Substitutions in a minibinder against a PAS domain S-box protein

The target is a PAS domain S-box protein from Xanthomonas, possibly a single domain of it.

Target sequence: MRLSHLLGRVFSFWGRGLQHKVAAVDRVMAVIEFDLDGRILDANSNFLALMGYRLDEVVGQHHRMFVTAADRDSESYRHFWEGLRRGDFNAGRFCRLDRRGHEVWINASY

Starting binder: LLKPEGFEPIDFDDDDDDDEILEAYVKANDPNTMYFKERDKDGDIYRVLVVKDDGGNATISLRREKNGKIVLIPVVQPDPQ

Modelled complex:
């Protein structure tokens, strides 16, 4: 499924105020795929450029590679994945680590 | 994945020949939050949560179901201070 196609249908439902924002979202759209155990299955070039990785460095690794040391071993992080496995959605602003260990703040909906 | 709690069904016309919307919902008391179930042209099921903010931007949670397996496909955007 193409993401721009889905956005077009959603935005036509919500009316006219959203249409000019679709092109901006498409320019910066970073996409990554996980299984329910948190293993990385794929990532697009926008995500890889944002985080500073090559694809072969992330596929097969766990989402925790992007998570700060304080958070990756926390109960909160365990509950994050448990919720996703139950089918809960989790959206918000997150602090992640790029390949060099620098903080990257993202907005994401799991 | 099942529909999240607190959503009410909506009807809408699906004119897209490539994908088929199977179910659509809006969150009760929050018209900016919608949930969709679609089948794409290859037969894969997508479950999509869309949240529109006050600026007209949308955040999208995609989940693909194929052969009984669920794949999470978050759309990620930089959110600098």
């Amino acid at each position: 499924m193409r993401l721009s196609h889905l956005l077009g249908r959603v935005f036509s439902f919500w009316g006219r105020g959203l249409q000019h924002k679709v092109a901006a979202v498409d320019r910066v759209m970073a996409v990554i795929e996980f299984d329910l155990d948190g293993r990385i299955l794929d990532a697009n070039s926008n995500f890889l450029a944002l985080m500073g990785y090559r694809l072969d460095e992330v596929v097969g690794q766990h989402h925790r590679m992007f998570v700060t040391a304080a958070d990756r071993d926390s109960e909160s992080y365990r509950h994050f994945w448990e919720g996703l496995r139950r089918g809960d959605f989790n959206a918000g602003r997150f602090c992640r680590l790029d390949r060099r260990g620098h903080e990257v703040w993202i907005n994401a909906s799991y | 994945l099942l529909k999240p709690e607190g959503f009410e069904p909506i009807d809408f016309d699906d004119d897209d020949d490539d994908d088929e919307i199977l179910e659509a919902y809006v969150k009760a008391n929050d018209p900016n939050t919608m949930y969709f179930k679609e089948r794409d042209k290859d037969g894969d099921i997508y479950r999509v949560l869309v949240v529109k903010d006050d600026g007209g931007n949308a955040t999208i949670s995609l989940r693909r179901e194929k052969n009984g397996k669920i794949v999470l496909i978050p759309v990620v955007q930089p959110d600098p201070q």

Every structure and binding outcome here is computed rather than measured.

Problem: The binder receives E38S, L49I, I73S and P80N. Its strand residues L49 and I73 rest on target F89 and E33 respectively, while the other two only graze the target. Should we expect a gain in binding?

Solution: No, the prediction is neutral, and the start remains the incumbent, our best design so far. Binder I49 keeps target F89, while S73 makes little contact, suggesting that a large side chain at 73 is dispensable.

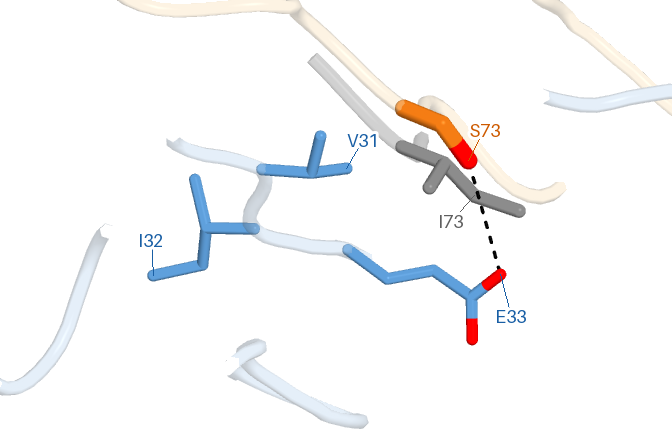
I73S beside target V31, I32 and E33, with the old side chain gray, the new one orange and target residues blue. Only one of the repeated predictions is pictured each time, with dashes for its possible hydrogen bonds; a bond that most other predictions lack is treated as absent in the text.

Problem: Take E38P, L72E, P74S and V76A. On the binder's sixth strand, L72 meets target L36, W81 and L84, P74 meets target I32, F34 and Y110, and V76 meets target A30 and I106. Is this mutant predicted to bind more strongly?

Solution: No, more weakly. The strand keeps its backbone pairing, but E72 leaves leucine's three hydrophobic partners. A carboxylate probably suits that patch poorly, though a proline in the third strand could also hurt.

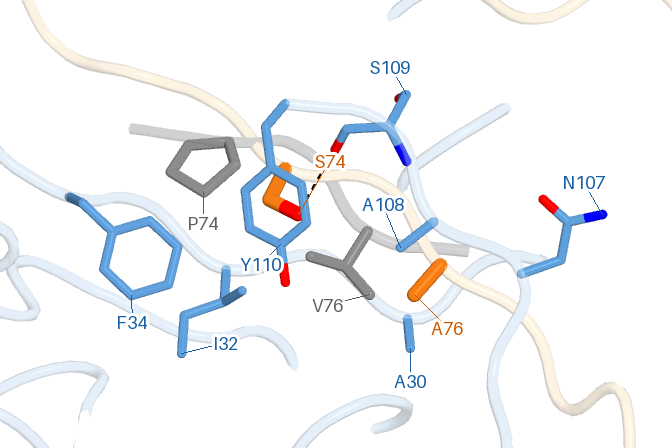
P74S and V76A near target A30, I32, F34, A108 and Y110.

Problem: Consider D18I, G55T, S61A and P80V. Three are peripheral loop positions, while S61, on the fifth strand, hydrogen-bonds to the backbone of target S109 and Y110. Is the mutant modelled to bind less well than the incumbent?

Solution: Yes, less well. Binder I18 reaches target F11, but the binder shifts position. Alanine gives up serine's hydrogen bonds and offers nothing in exchange, which may contribute.

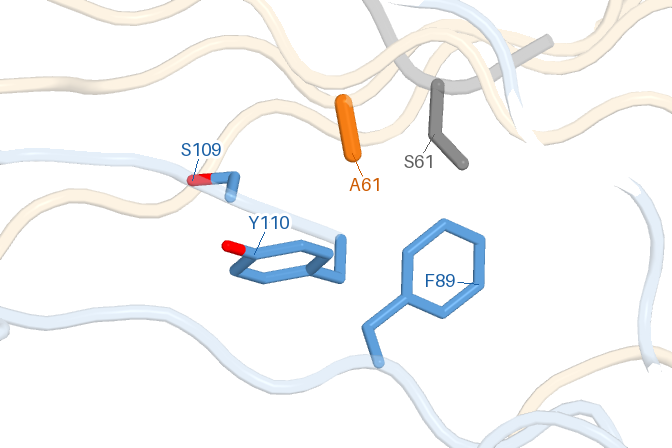
S61A beside target F89, S109 and Y110.

Problem: Now try D18H, K52R and P78A. Binder K52, on the fourth strand, lies against target W14 and L18, and binder P78 against target L50. Is this a stronger predicted binder?

Solution: No, it is expected to bind about as well. Arginine, also long and positive, keeps lysine's partners. Binder A78 only brushes target L50, so that contact seems to matter little. The incumbent stays.

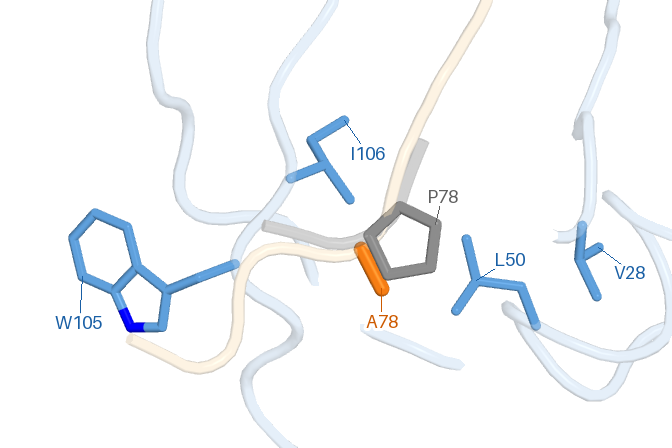
P78A among target V28, L50, W105 and I106.

Problem: This mutant has V51T, K52R, L62Q and L72I. Binder V51 and L62 only skim the target's N-terminal helical region, while L72 occupies the patch at target L36, W81 and L84. Is predicted binding lost?

Solution: No, it's gained, and all four substitutions enter the incumbent. Binder Q62 hydrogen-bonds to target R2 and leans on target L3, while I72 retains target L36 and L84. Glutamine's polar tip may help, but its effect is not isolated.

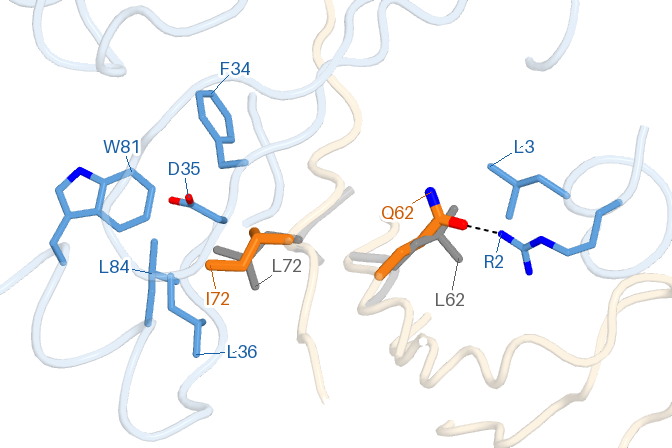
L72I and L62Q with target R2, L3, L36, W81 and L84.

Problem: Take R52M, Q62L, R63T and I72L, two of them reversions. Binder R63, on the fifth strand, hydrogen-bonds to the backbone of target D88 and lies along target F89. Should this count as a predicted gain?

Solution: No, it loses binding in the model. Binder L72 recovers target W81, but L62 cannot make glutamine's hydrogen bond, and T63 holds nothing. Threonine is probably too short to reach the target loop.

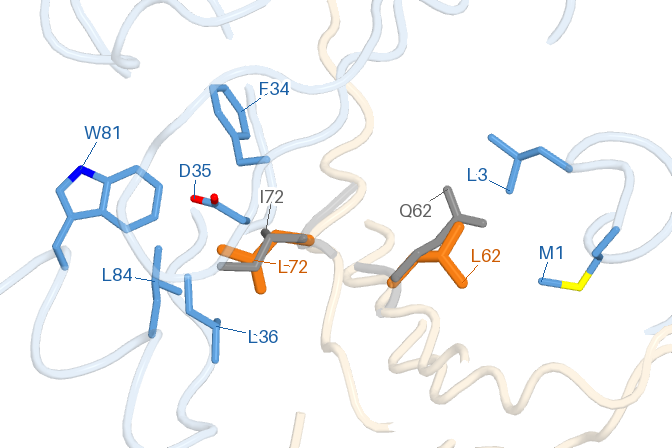
I72L and Q62L with target M1, L3, L36, W81 and L84.

Problem: Consider R52Q, Q62L, R63A and I70T. The outgoing residues touch target W14, R2, F89 and L36 respectively. Is stronger binding predicted?

Solution: No, predicted binding is far weaker. Binder T70 still meets target L36, but the other three positions disengage. Losing three long polar side chains together plausibly explains the size of the drop.

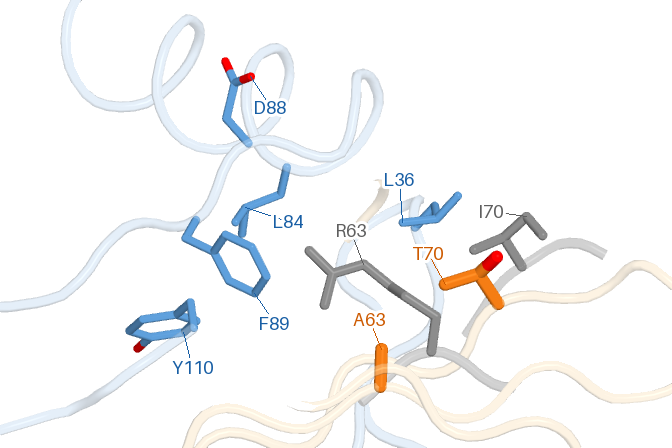
I70T and R63A near target L36, D88 and F89.

Problem: Try T51L, I60L and D79Y. Binder I60 touches target L3 and L7, and D79, in the binder's tail, forms a salt bridge with target R93. Should we expect poorer binding than the incumbent's?

Solution: No, the prediction is about equal, and the incumbent stays. Binder L60 keeps target L7. Binder Y79 lies against target R93 and retains the backbone bond to target W105, so the salt bridge looks replaceable.

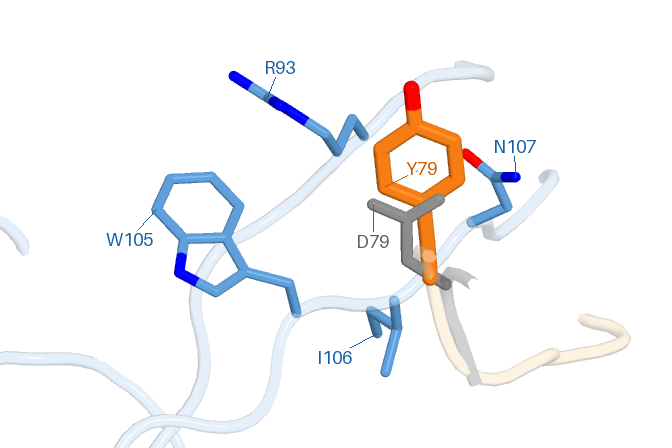
D79Y beside target R93, W105, I106 and N107.

Problem: Here are R52Q, I72P and D79E. Binder R52 contacts target W14 and L18, I72 contacts target L36 and L84, and D79 pairs with target R93. Is this a stronger binder in the model?

Solution: No, it is predicted to be much weaker. Binder E79 preserves the salt bridge and Q52 hydrogen-bonds to target R16, but P72 loses target L84. Proline may fill the hydrophobic patch poorly and strain the strand.

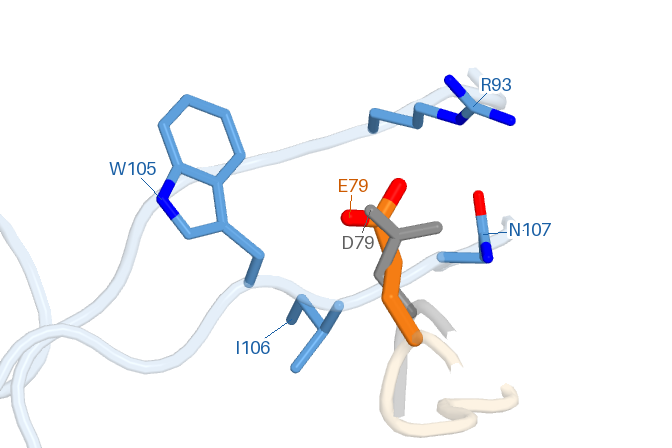
D79E beside target R93, W105, I106 and N107.

Problem: Take V71S, P74A and D79S. Binder V71 touches target E33 and L41, P74 touches target I32, F34 and Y110, and D79 bridges to target R93. Is binding predicted to be lost?

Solution: No, it's gained, making this the incumbent. Binder S71 hydrogen-bonds to target E33, and S79 to target R93 and N107. Binder A74, with the backbone NH that proline lacks, pairs with target I32. Any of these bonds could contribute.

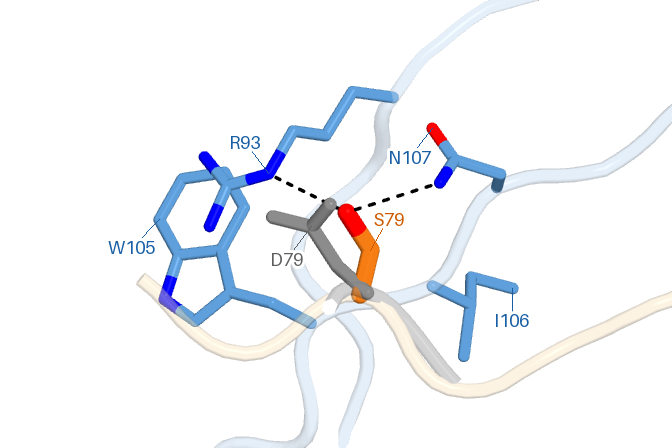
D79S beside target R93, W105, I106 and N107.

Problem: Consider F36Q, Y46F, V76I and S79K. Binder F36, on the third strand, covers target L6 and V10, V76 meets target A30, F47 and I106, and S79 bonds to target R93. Should we expect a gain in binding?

Solution: No, a large loss is predicted, and the binder moves. Its I76 keeps valine's partners, but Q36 and K79 largely disengage. Likely causes are a polar amide facing a hydrophobic helix surface and a positive charge near target R93.

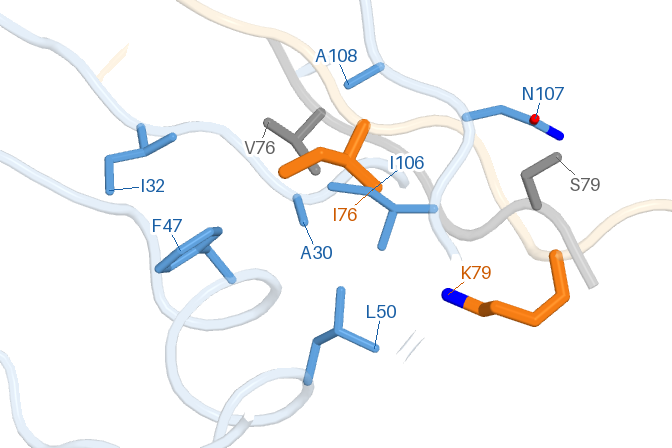
V76I and S79K with target A30, F47, I106 and A108.

Problem: Try P31I, N32T, I60F and I72T. Binder loop residue P31 makes a backbone hydrogen bond to target W14, I60 touches target L7, and I72 nestles among target L36, W81, L84 and Y110. Is this mutant predicted to bind more strongly?

Solution: No, far more weakly. Binder F60 keeps target L7, but I31 loses the hydrogen bond and T72 leaves all four packing partners. Threonine is branched like isoleucine, yet probably too small and polar here.

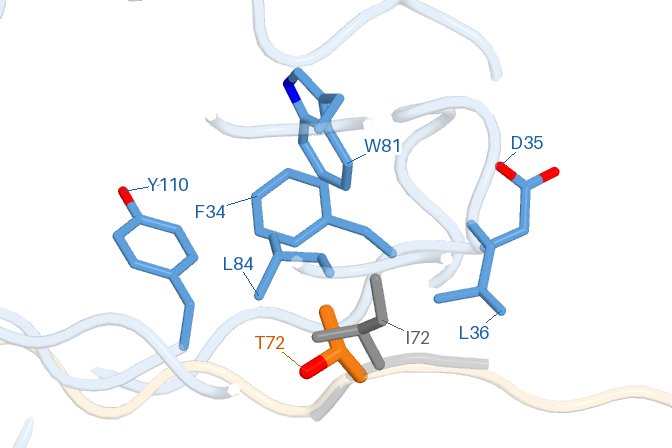
I72T among target F34, L36, W81, L84 and Y110.

Problem: Now take D18E, Y46E, Q62H and S79R. The first two positions lack lasting contacts, while binder Q62 touches target L3 and S79 bonds to target R93. Does the modelled mutant bind less well than the incumbent?

Solution: Yes, less well. Binder R79 keeps the backbone bond to target W105 but brings its charge close to target R93, suggesting repulsion. Binder H62 also loosens from target L3.

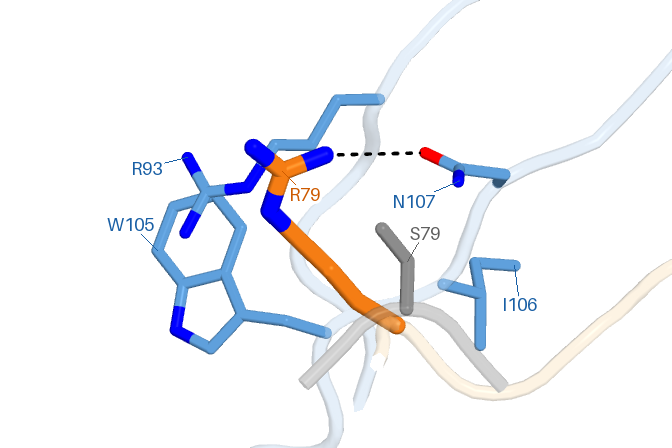
S79R beside target R93, W105, I106 and N107.

Problem: This mutant carries D16E, L49H and A58V, replacing residues that contact target H5, F89 and F11 respectively. Is it a stronger predicted binder?

Solution: No, a weaker one. Binder V58 adds target W14 and H49 keeps target F89, while E16 loses the hydrogen bond to target H5. That loss or histidine's polarity may matter, but the contacts give no clear explanation.

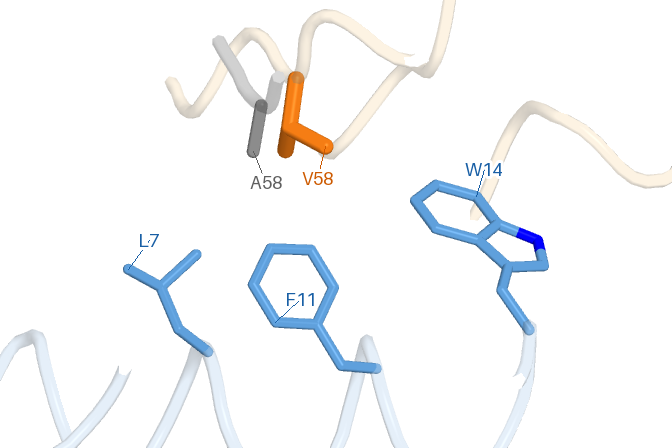
A58V near target L7, F11 and W14.

Problem: Consider D14E, D18T, Q62Y and V75A. The loop aspartates hardly engage, binder Q62 touches target L3, and V75 touches target M29. Is binding lost in the prediction?

Solution: Yes, it declines sharply. Binder A75 keeps valine's partners, Y62 switches to target L6, and binder F12 loses target R9 and V10. The bulky tyrosine may disturb how that helix sits, though this is uncertain.

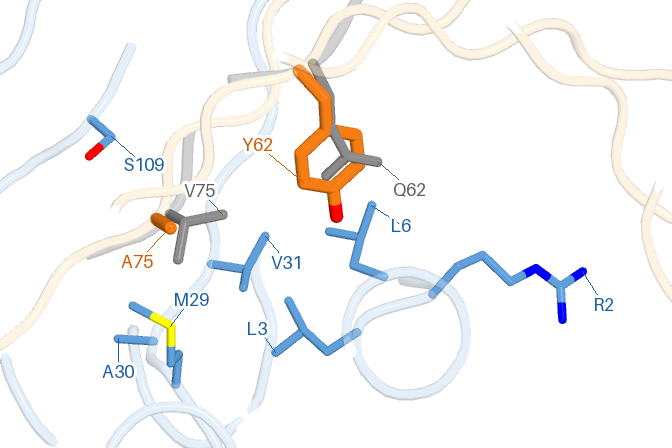
V75A and Q62Y with target L3, L6, M29 and S109.

Problem: Take T33V, F36D, E38M and T59Q. Both threonines only skim the target, binder F36 covers target L6 and V10, and E38 also meets target L6. Should this count as a predicted gain?

Solution: No, modelled binding falls. Binder D36 forms a salt bridge with target R9 but abandons phenylalanine's partners, and binder F12 also leaves the helix. A charge pair apparently cannot replace that hydrophobic cover.

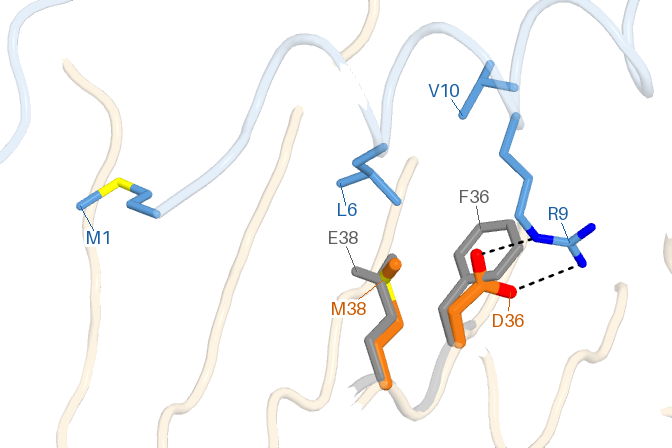
F36D and E38M near target M1, L6, R9 and V10.

Problem: Try R63A, A74V and S79D. Binder R63 holds target D88 and F89, A74 touches target Y110, and S79 bonds to target R93. Is stronger binding predicted?

Solution: No, it comes out weaker. Binder V74 adds target F34 and D79 restores its salt bridge, but A63 reaches nothing. As in the other mutants lacking R63, its removal is a likely cause, though never tested alone.

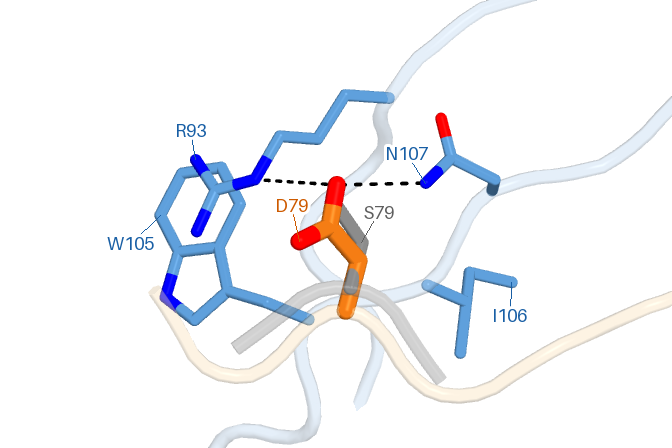
S79D beside target R93, W105, I106 and N107.

Problem: Consider V48T, V50I, A58V and S61Y, on the fourth and fifth strands. The first three positions face target L6, L7, F11 and W14, while S61 touches target F89 and bonds to the backbone of target Y110. Is the mutant expected to bind less well than the incumbent?

Solution: No, it is predicted to bind better and becomes the incumbent. Binder Y61 trades the hydrogen bond for broad contact with target F89, N90, A91 and S109, and I50 settles against target L6 and V10. Fuller packing probably helps, although no single substitution can take the credit.

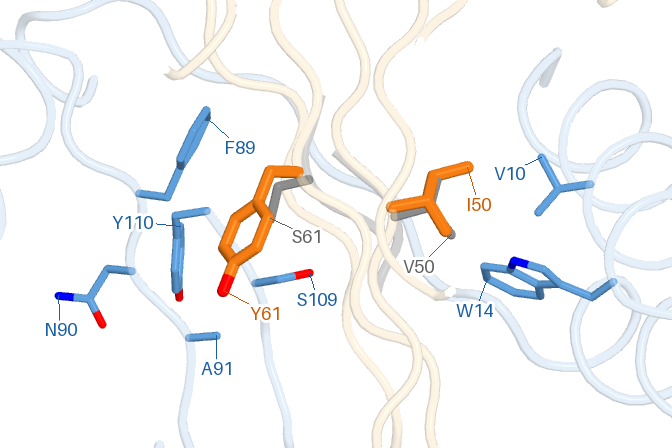
S61Y and V50I with target V10, F89, N90, A91 and S109.

This mutant is the best overall, predicted to bind far better than the start, with a confidently modelled interface. It carries V48T, V50I, V51T, K52R, A58V, S61Y, L62Q, V71S, L72I, P74A and D79S.

Final binder: LLKPEGFEPIDFDDDDDDDEILEAYVKANDPNTMYFKERDKDGDIYRTLITRDDGGNVTIYQRREKNGKISIIAVVQPSPQ

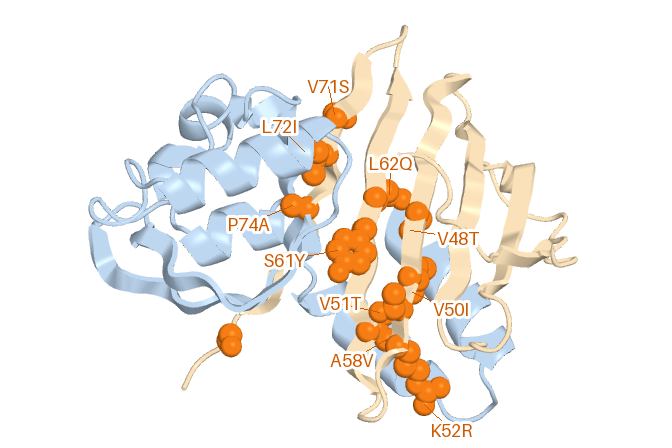
The final complex, with the target pale blue, the binder pale orange and side chains that differ from the start as orange spheres.

What does this target want? Since substitutions came in groups, each preference is an inference. The predictions favor a sixth strand whose backbone pairs with target F34, I32, A30, S109 and N107. Along it, they favor serine at binder position 71, alanine at 74, and isoleucine or leucine at 72 to fill the patch at target L36, W81 and L84. Just beyond, serine at 79 suits target R93.

Against the target's N-terminal helix, they favor hydrophobic binder residues, notably F12, F36 and I50, together with glutamine at 62. Around target F89, they favor tyrosine at 61 and arginine at 63. They disfavor glutamate, threonine or proline at 72, polar residues at 36, short side chains at 63 and positive charge at 79.